# Side-chain changes in an antibody Fv against a DUF4258 protein

The target was a bacterial DUF4258 domain-containing protein.

Target sequence: MKKEFGLHWIKNKILTKEYECSSHAEEERESEKITLDDIEQSIINGEILEHYPDDQRGECCLLLGYNKEGYPTHIVCGRTISDKLRIITVYIPSLPKWLDEKTRRR

Starting Fv, numbered sequentially along each chain: VH: EVQLVESGGGLVQPGGSLRLSCAASGFTFEYLDMNWVRQAPGKGLEWVSWIMLFPGSTWYADSVKGRFTISRDNAKNSLSLQMNSLRDEDTAVYYCARDKPSYRGYPMDVWGQGTTVTVSS VL: DIQMTQSPSSVSASVGDRVTITCRASQGISKYLAWYQQKPGKAPKFLIYAASSLHSGVPSRFSGSGSGTDFTLTISSLQPEDFATYYCLQNYATSLTFGGGTKVEIK

Predicted complex (target, then binder):
Amino acid sequence: MKKEFGLHWIKNKILTKEYECSSHAEEERESEKITLDDIEQSIINGEILEHYPDDQRGECCLLLGYNKEGYPTHIVCGRTISDKLRIITVYIPSLPKWLDEKTRRR
Amino acid sequence: EVQLVESGGGLVQPGGSLRLSCAASGFTFEYLDMNWVRQAPGKGLEWVSWIMLFPGSTWYADSVKGRFTISRDNAKNSLSLQMNSLRDEDTAVYYCARDKPSYRGYPMDVWGQGTTVTVSS
Amino acid sequence: DIQMTQSPSSVSASVGDRVTITCRASQGISKYLAWYQQKPGKAPKFLIYAASSLHSGVPSRFSGSGSGTDFTLTISSLQPEDFATYYCLQNYATSLTFGGGTKVEIK
């Protein structure tokens, strides 16, 4: 029986190294020098901001964490068919589209 | 290679409608915010609209609000701009552009070559 | 809307000259300013973001500075391929606004 997709499951997959990055997420983190350790730290100490259970791309969520420099980092996470965590995209939220690290401009 | 290609421009009478398309390739389109920017003949650049990632939030310049609708089809890697109630001042080259990867809210880093819309009697 | 005032509207310079273009915002925009280059008949090309950060592949002769309301783009040694119109863009507010442009002409 698959465990519920949520923050506890997500953090557990990070702690056990049962995750993979998409090629998109690899490109994004390399362009801004975001390390895998930054991503792991951000997820471990992170929180879910938005949950997309019915997204056409599959169930996923938006996490907020902070990288080693203290900058807020947004991480979109999903689940692979083999029940691993999939890190889909990684980005830094900014004005004008994000009012602060938690508040999407509507 | 990262590419954006606009299409759908043409000649239209005032009050008419036109739908622009932008085909994306060489990057993972569905995870980046997208924009339309226009440039009237001999004039500067004017931002028109953006559409965000989850959930698809949209924003419009006041000059087009209520007349233009931005949309995206992630399965087809395409961005669209539905333009209704067209006016002479909407005559321009229309560019699609993506937001810089690794940021949301930062400016557009890749632009298409544009498609020309002419609104004339 | 935040108004972006570029000056000069045009400049004539020789290959090798230092060229400085200014952009002033009608209110404080922190470092949320970008620079673009546009050649006739072409799409704009991204140069600088966050006032001073060079985009990948942009020659090091381009530099940006400023914060708040006053910003500059500097070309340290003008090359023939730098003949173009340059635009600043503020991305601080929801309604993005470009400056009016500065045309750089080779003498």
């Amino acid at each position: 029986m698959k465990k519920e997709f949520g923050l506890h499951w997500i953090k557990n997959k990070i702690l056990t190294k049962e995750y993979e990055c998409s090629s998109h997420a690899e490109e994004e983190r390399e362009s801004e020098k975001i390390t895998l350790d930054d991503i792991e730290q951000s997820i471990i100490n992170g929180e879910i901001l938005e949950h997309y259970p019915d997204d056409q791309r599959g169930e996923c969520c938006l996490l907020l964490g902070y990288n080693k420099e203290g900058y807020p980092t947004h991480i979109v996470c999903g689940r692979t068919i083999s029940d691993k965590l999939r890190i889909i995209t990684v980005y830094i939220p900014s004005l004008p589209k994000w009012l602060d690290e938690k508040t999407r401009r509507r | 290679e990262v590419q954006l290609v606009e299409s759908g421009g043409g000649l239209v009478q005032p009050g008419g409608s036109l739908r622009l398309s932008c085909a994306a390739s060489g990057f993972t389109f569905e995870y980046l915010d997208m924009n339309w920017v226009r440039q009237a003949p001999g004039k500067g650049l004017e931002w028109v609209s953006w559409i965000m990632l989850f959930p698809g939030s949209t924003w419009y310049a006041d000059s087009v609000k209520g007349r233009f609708t931005i949309s995206r089809d992630n399965a087809k890697n395409s961005l669209s701009l539905q333009m209704n109630s067209l006016r002479d001042e909407d005559t321009a080259v229309y560019y699609c552009a993506r937001d810089k990867p690794s940021y949301r809210g930062y400016p557009m880093d890749v632009w298409g070559q544009g498609t020309t819309v002419t609104v004339s009697s | 809307d935040i108004q972006m005032t570029q000056s000069p509207s045009s400049v004539s310079a020789s290959v090798g000259d230092r060229v400085t273009i200014t952009c002033r915002a009608s209110q404080g925009i922190s470092k949320y300013l970008a620079w673009y280059q546009q050649k006739p008949g072409k799409a704009p090309k991204f140069l600088i973001y966050a006032a001073s950060s060079l985009h990948s592949g942009v020659p090091s002769r381009f530099s940006g500075s400023g914060s708040g309301t006053d910003f500059t783009l500097t070309i340290s040694s003008l090359q023939p391929e730098d003949f173009a119109t340059y635009y600043c863009l503020q991305n601080y507010a929801t309604s993005l606004t470009f400056g009016g442009g500065t045309k750089v002409e080779i003498k």

All structures were computed, so every effect on binding is a prediction and not a measurement.

## VH F54E

The first candidate replaced a phenylalanine in CDR-H2 with glutamate and was predicted to bind worse than the starting design. VH F54 had rested against target Y52, D55, R57, C60 and V76, whereas the glutamate variant could not be placed reliably on the target. A carboxylate probably made a poor substitute for a ring in this partly hydrophobic patch. The starting design remained the current lead.

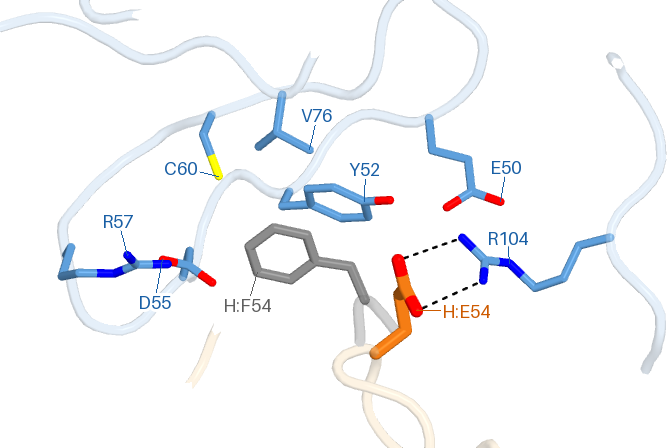
VH F54E near target Y52, D55, R57, C60 and V76, with the old side chain in gray, the new one in orange and target residues in blue. Throughout, dashed lines are the polar contacts of just the one model drawn; the description keeps to bonds found in a majority of the models.

## VH K100Y

Exchanging a lysine in CDR-H3 for tyrosine was predicted to be damaging, and the change was dropped. VH K100 had only grazed target E32, and modeling gave no dependable arrangement with tyrosine. So slight a contact explained little, although a flexible, positive side chain may have suited the acidic surroundings better than a bulky ring.

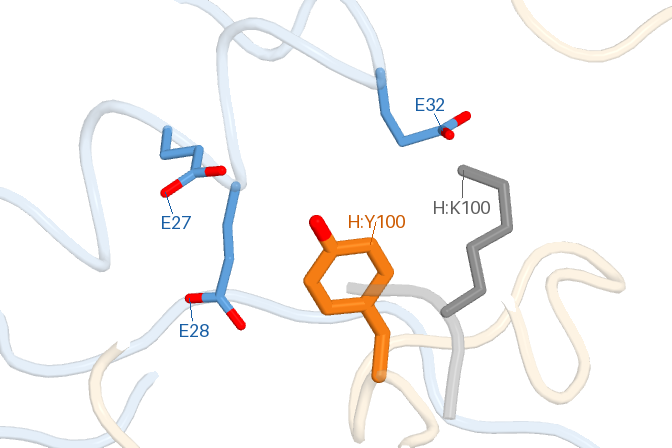
VH K100Y laid onto the earlier design's pose, beside target E27, E28 and E32.

## VH W50Q

Glutamine in place of this CDR-H2 tryptophan was predicted to be tolerated, with binding about unchanged. VH W50 had lain against target P96 and K97, while glutamine scarcely reached K97. VH D33 also stopped packing against that lysine. Possibly in compensation, VH K100 gained a salt bridge to target E28 and a backbone hydrogen bond to target K97, and VH N74 gained a backbone hydrogen bond to target Q56. The current lead kept its tryptophan.

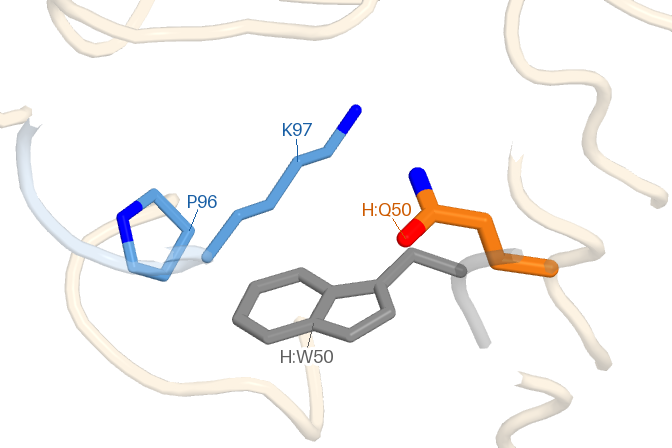
VH W50Q with target P96 and K97.

## VH R104V

A candidate with valine instead of arginine in CDR-H3 was predicted to bind better, and it became the current lead. VH R104 had formed a salt bridge with target E28, leaned on Y91 and made main-chain hydrogen bonds with I92 and S94. Valine merely brushed target S94, so its own contacts did not explain the gain.

Elsewhere, VH K100 gained a hydrogen bond to target S31, VH P101 settled against target E28, and VH W59 traded contact with target R106 for K97. VH Y103 lost its packing against target E32. The smaller residue may have allowed the loop as a whole to sit more favorably.

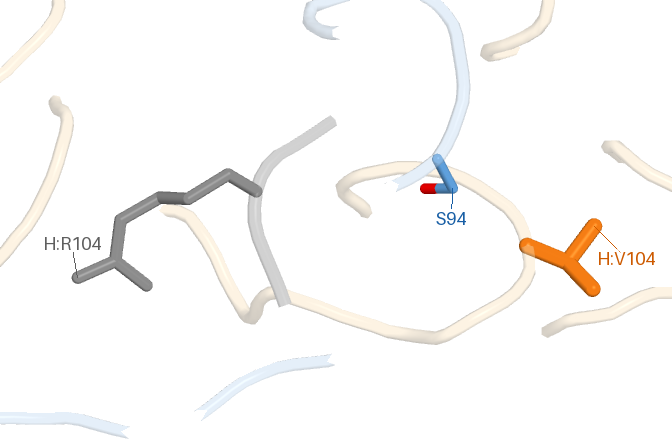
VH R104V beside target S94, with the old binder laid onto the new pose.

## VH D33K

This charge reversal in CDR-H1 was predicted to be severely damaging. VH D33 had formed a salt bridge with target K97, and the lysine variant yielded no trustworthy complex. The likely cause was that attraction had become repulsion, with two positive side chains facing each other. The aspartate was retained.

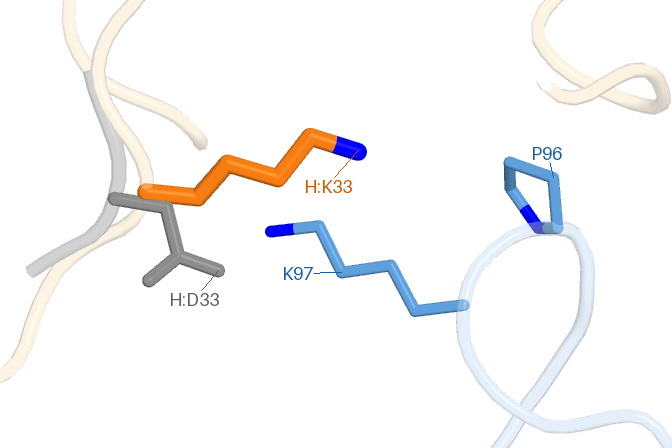
VH D33K laid onto the earlier design's pose, near target P96 and K97.

## VH P101D

With aspartate replacing a proline in CDR-H3, the candidate was predicted to bind far worse and was set aside. VH P101 had nestled against target E28 and Y91, but no reliable placement emerged after the change. Aspartate presumably brought a negative charge too close to target E28, while also removing proline's nonpolar ring and its restraint on the backbone.

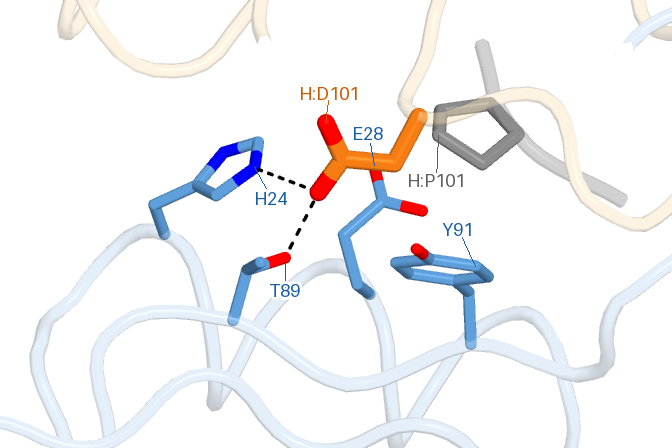
VH P101D among target H24, E28, T89 and Y91.

## VH V104S

Changing the CDR-H3 valine to serine was predicted to be highly damaging, so valine stayed. VH V104 had made only glancing contact with target S94, and the serine variant had no well-defined binding mode. Direct contacts could not account for so large an effect. Valine's branched, nonpolar side chain may have supported a loop shape that small, polar serine could not maintain.

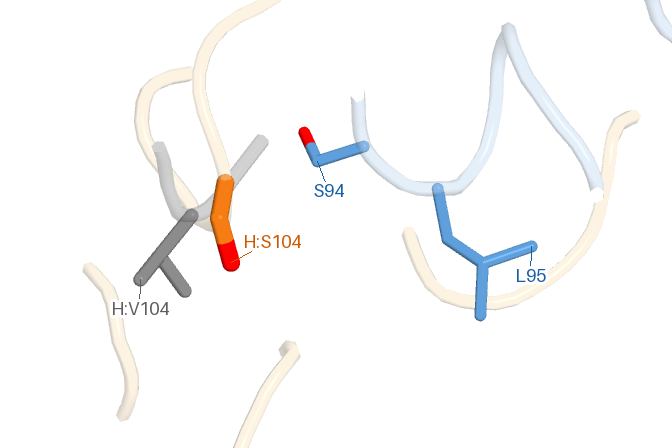
VH V104S next to target S94 and L95.

## VH L53A

Shortening a CDR-H2 leucine to alanine was predicted to be advantageous, and the change joined VH R104V in the current lead. Leucine had made no consistent contact with the target, whereas VH A53 formed a backbone hydrogen bond to target R57.

Its neighbors gained packing as well: VH M52 with target R104, VH F54 with target I88, and VH P55 with target Y52. In exchange, VH Y31, W50 and M52 lost packing with target R57, P96 and K97, respectively. Removing bulk probably let this part of the loop fit more closely.

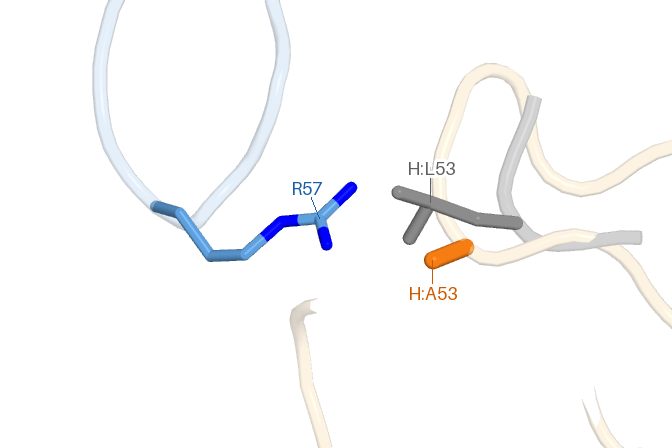
VH L53A with target R57.

## VH Y103D

The candidate carrying aspartate in place of this CDR-H3 tyrosine was predicted to bind much worse and was not kept. VH Y103 had lightly touched target E32, and the aspartate variant could not be positioned with confidence. Repulsion between the two carboxylates was a plausible cause, though the loss of the ring might also have unsettled the loop.

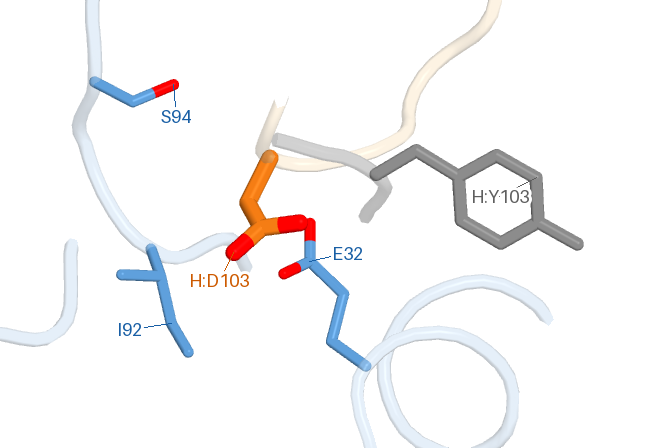
VH Y103D near target E32, I92 and S94.

## VL S95P

Proline in place of serine in CDR-L3 was predicted to be advantageous and was added to the current lead. Neither residue contacted the target consistently, so the benefit appeared to be indirect, perhaps arising from a stiffer loop beside VH.

VH W50 and M52 recovered their packing with target P96 and K97, respectively. VH S102 gained a backbone hydrogen bond to target S94, while giving up one to E28 and its packing against E32. VH Y106 lost a hydrogen bond to the backbone of target I92.

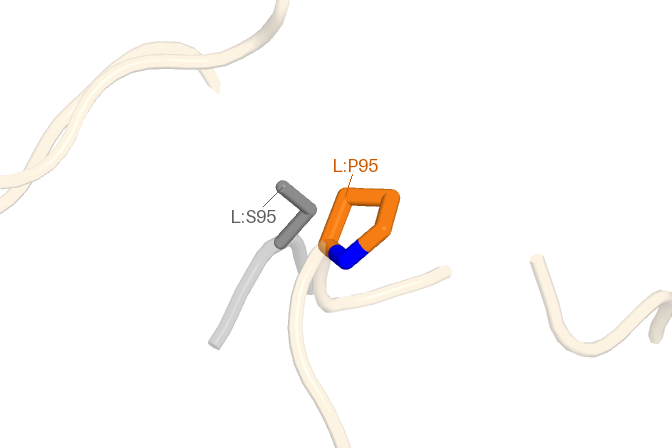
VL S95P, with no target residue close enough to be drawn.

## VH V104R

When arginine was returned to this CDR-H3 position, the candidate was predicted to bind worse than the current lead, which kept valine. The faint contact with target S94 gave way to the earlier salt bridge with E28, packing with Y91 and main-chain bonds with I92 and S94. VH S102 and Y103 also gained contacts on the target helix.

However, hydrogen bonds were lost between VH K100 and target S31, VH S102 and target S94, and VH G105 and target L95. Arginine seemed to earn its contacts at the expense of a better arrangement of the surrounding loop.

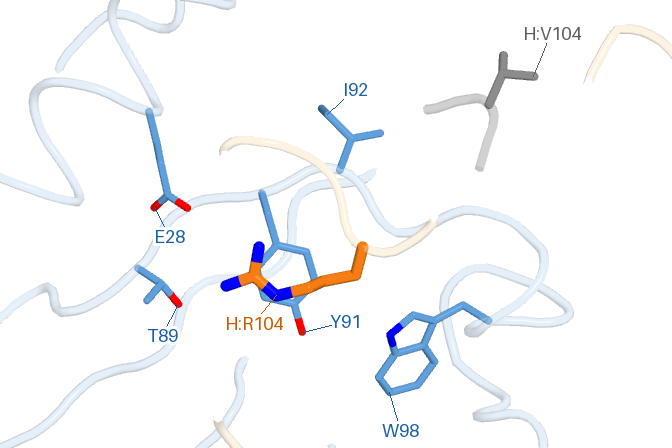
VH V104R near target E28, Y91 and I92, with the old binder laid onto the new pose.

## VH K100R

A swap of lysine for arginine in CDR-H3 was predicted to be tolerated but brought no gain, so lysine stayed. VH K100 had hydrogen-bonded to target S31, whereas arginine only skimmed S31 and E32. Together with the tyrosine result, this suggested that a flexible, positive side chain mattered more here than that particular bond.

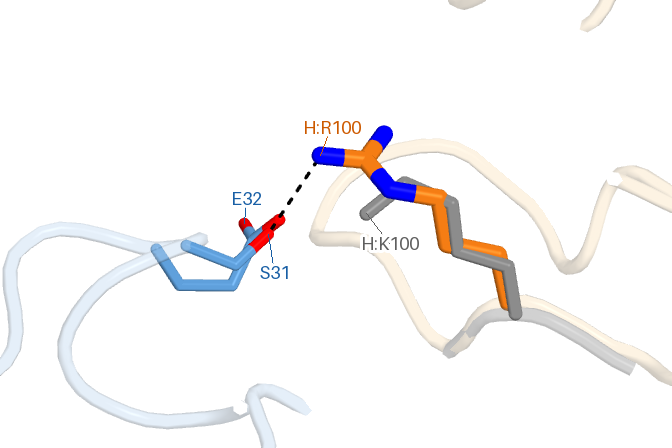
VH K100R beside target S31 and E32.

## VL Y32R

Replacing a CDR-L1 tyrosine with arginine was predicted to be strongly damaging, and the change was discarded. VL Y32 had rested on target L95. Arginine kept that contact and added hydrogen bonds to target S94 and the L95 backbone, while VH D33 gained packing with target K97.

Meanwhile, VH K100, S102 and G105 lost their hydrogen bonds to target S31, S94 and L95, respectively. Arginine may have competed with CDR-H3 for the same target loop, and it probably offered the leucine a poorer surface than an aromatic ring.

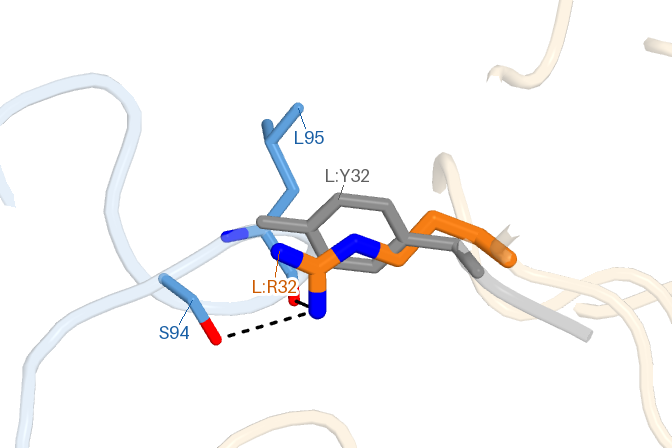
VL Y32R with target S94 and L95.

## VH F54Y

The candidate with tyrosine at this CDR-H2 position was predicted to bind worse, and phenylalanine was retained. Both rings contacted target Y52, R57, C60, V76 and I88, and both residues made a backbone hydrogen bond to target R104. Tyrosine added a hydrogen bond to target R57.

Farther away, VH P101 and S102 gained contacts, but CDR-H3 lost hydrogen bonds to target S31 and S94 and the packing of VH Y103 against target I92. Accommodating a hydroxyl in the partly hydrophobic patch may have cost more than the new bond repaid.

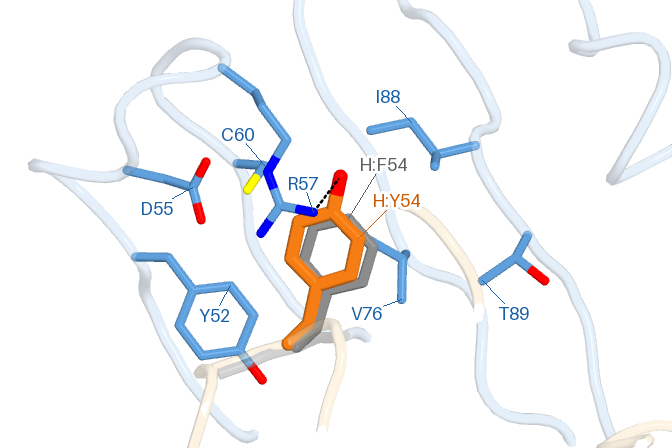
VH F54Y among target Y52, R57, C60, V76 and I88.

## VL T94E

Glutamate instead of threonine in CDR-L3 was predicted to be very damaging, and the current lead was unchanged. VL T94 had made marginal contact with target P96 and R105, and glutamate formed a salt bridge with the latter. At the same time, VH W50 and M52 lost their packing with target P96 and K97, and VH G105 lost its main-chain bond with target L95. The new ion pair apparently came at the price of a more valuable hold on that target loop.

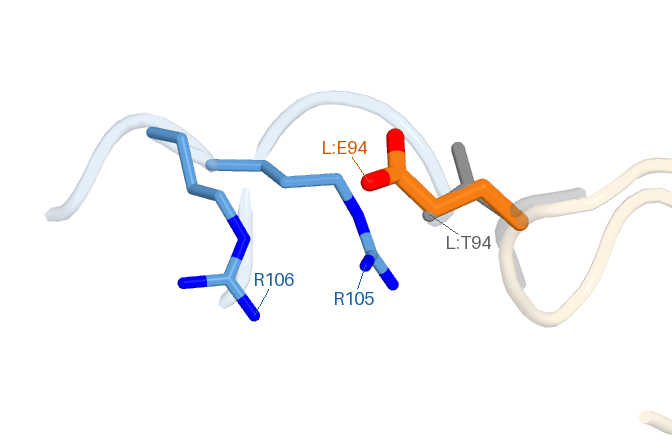
VL T94E near target R105 and R106.

## VH F54K

With lysine replacing the CDR-H2 phenylalanine, the candidate was predicted to bind far worse and was rejected. The ring had fitted among target Y52, R57, C60, V76 and I88, whereas lysine gave no credible complex. It probably sacrificed that packing while bringing a positive charge near target R57 and R104. Glutamate, tyrosine and lysine thus all pointed to a preference for a wholly nonpolar ring.

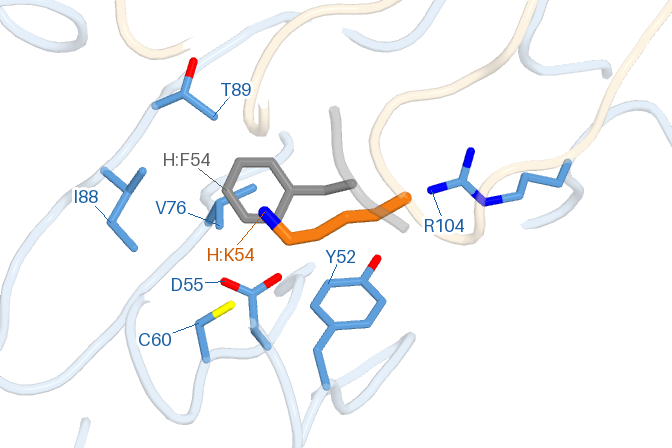
VH F54K with target Y52, C60, V76, I88 and R104.

## VL N91V

Changing an asparagine in CDR-L3 to valine was predicted to be roughly neutral, and the change was not carried forward. VL N91 had just reached target L95 and P96, while valine packed against P96. VH S102 shifted its hydrogen bonding from target S94 to E28, VH K100 lost its bond to target S31, and VH Y103 lost packing with target I92. These gains and losses seemed to cancel.

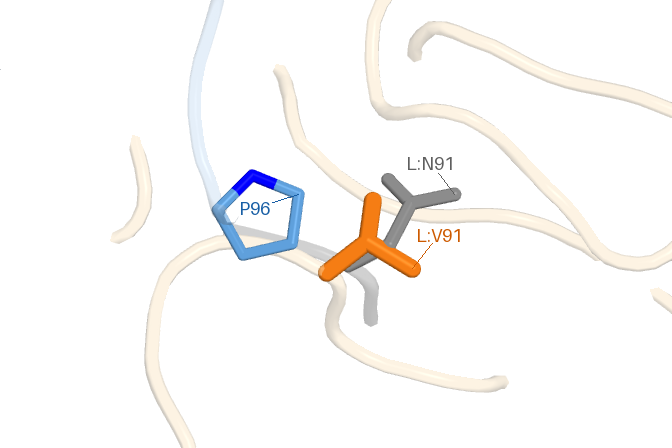
VL N91V beside target P96.

## VH L53A, VH R104V and VL S95P together

The best design overall carried these three changes. Its interface was modeled with confidence, and it was predicted to bind far better than the starting design.

Final Fv: VH: EVQLVESGGGLVQPGGSLRLSCAASGFTFEYLDMNWVRQAPGKGLEWVSWIMAFPGSTWYADSVKGRFTISRDNAKNSLSLQMNSLRDEDTAVYYCARDKPSYVGYPMDVWGQGTTVTVSS VL: DIQMTQSPSSVSASVGDRVTITCRASQGISKYLAWYQQKPGKAPKFLIYAASSLHSGVPSRFSGSGSGTDFTLTISSLQPEDFATYYCLQNYATPLTFGGGTKVEIK

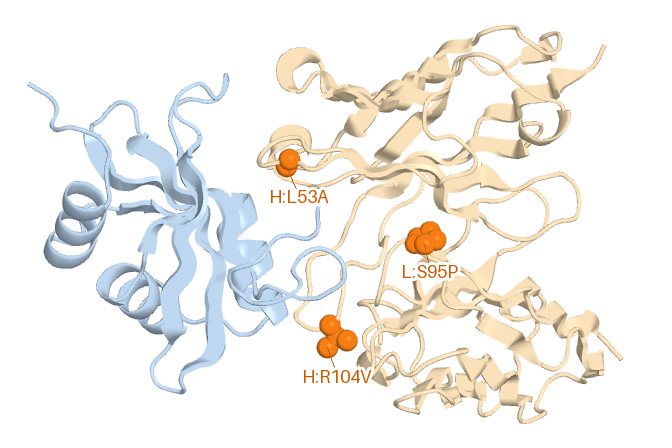
The whole final complex, with the target in pale blue, the binder in pale orange and the side chains of VH A53, VH V104 and VL P95 as orange spheres.

## What the predictions favored against this target

The predictions favored phenylalanine at VH 54, against the patch formed by target Y52, R57, C60, V76 and I88. They also favored an acidic residue at VH 33, which joined VH D99 in pairing with target K97. Tyrosines at VL 32, VL 92 and VH 106 covered target L95, although only the first was varied. Nearby, VH 50 tolerated glutamine and VL 91 tolerated valine.

Near target E28, S31 and E32, the preferred CDR-H3 had lysine or arginine at VH 100, proline at VH 101 and tyrosine at VH 103. Alanine at VH 53, valine at VH 104 and proline at VL 95 made little side-chain contact with the target and probably helped by shaping their loops.

The predictions argued against a charge or hydroxyl at VH 54, lysine at VH 33, tyrosine at VH 100, aspartate at VH 101 or 103, and serine at VH 104. They also disfavored arginine at VH 104 or VL 32 and glutamate at VL 94, each of which gained a salt bridge or hydrogen bond of its own while other binder residues lost contacts along the target loop from S94 to K97.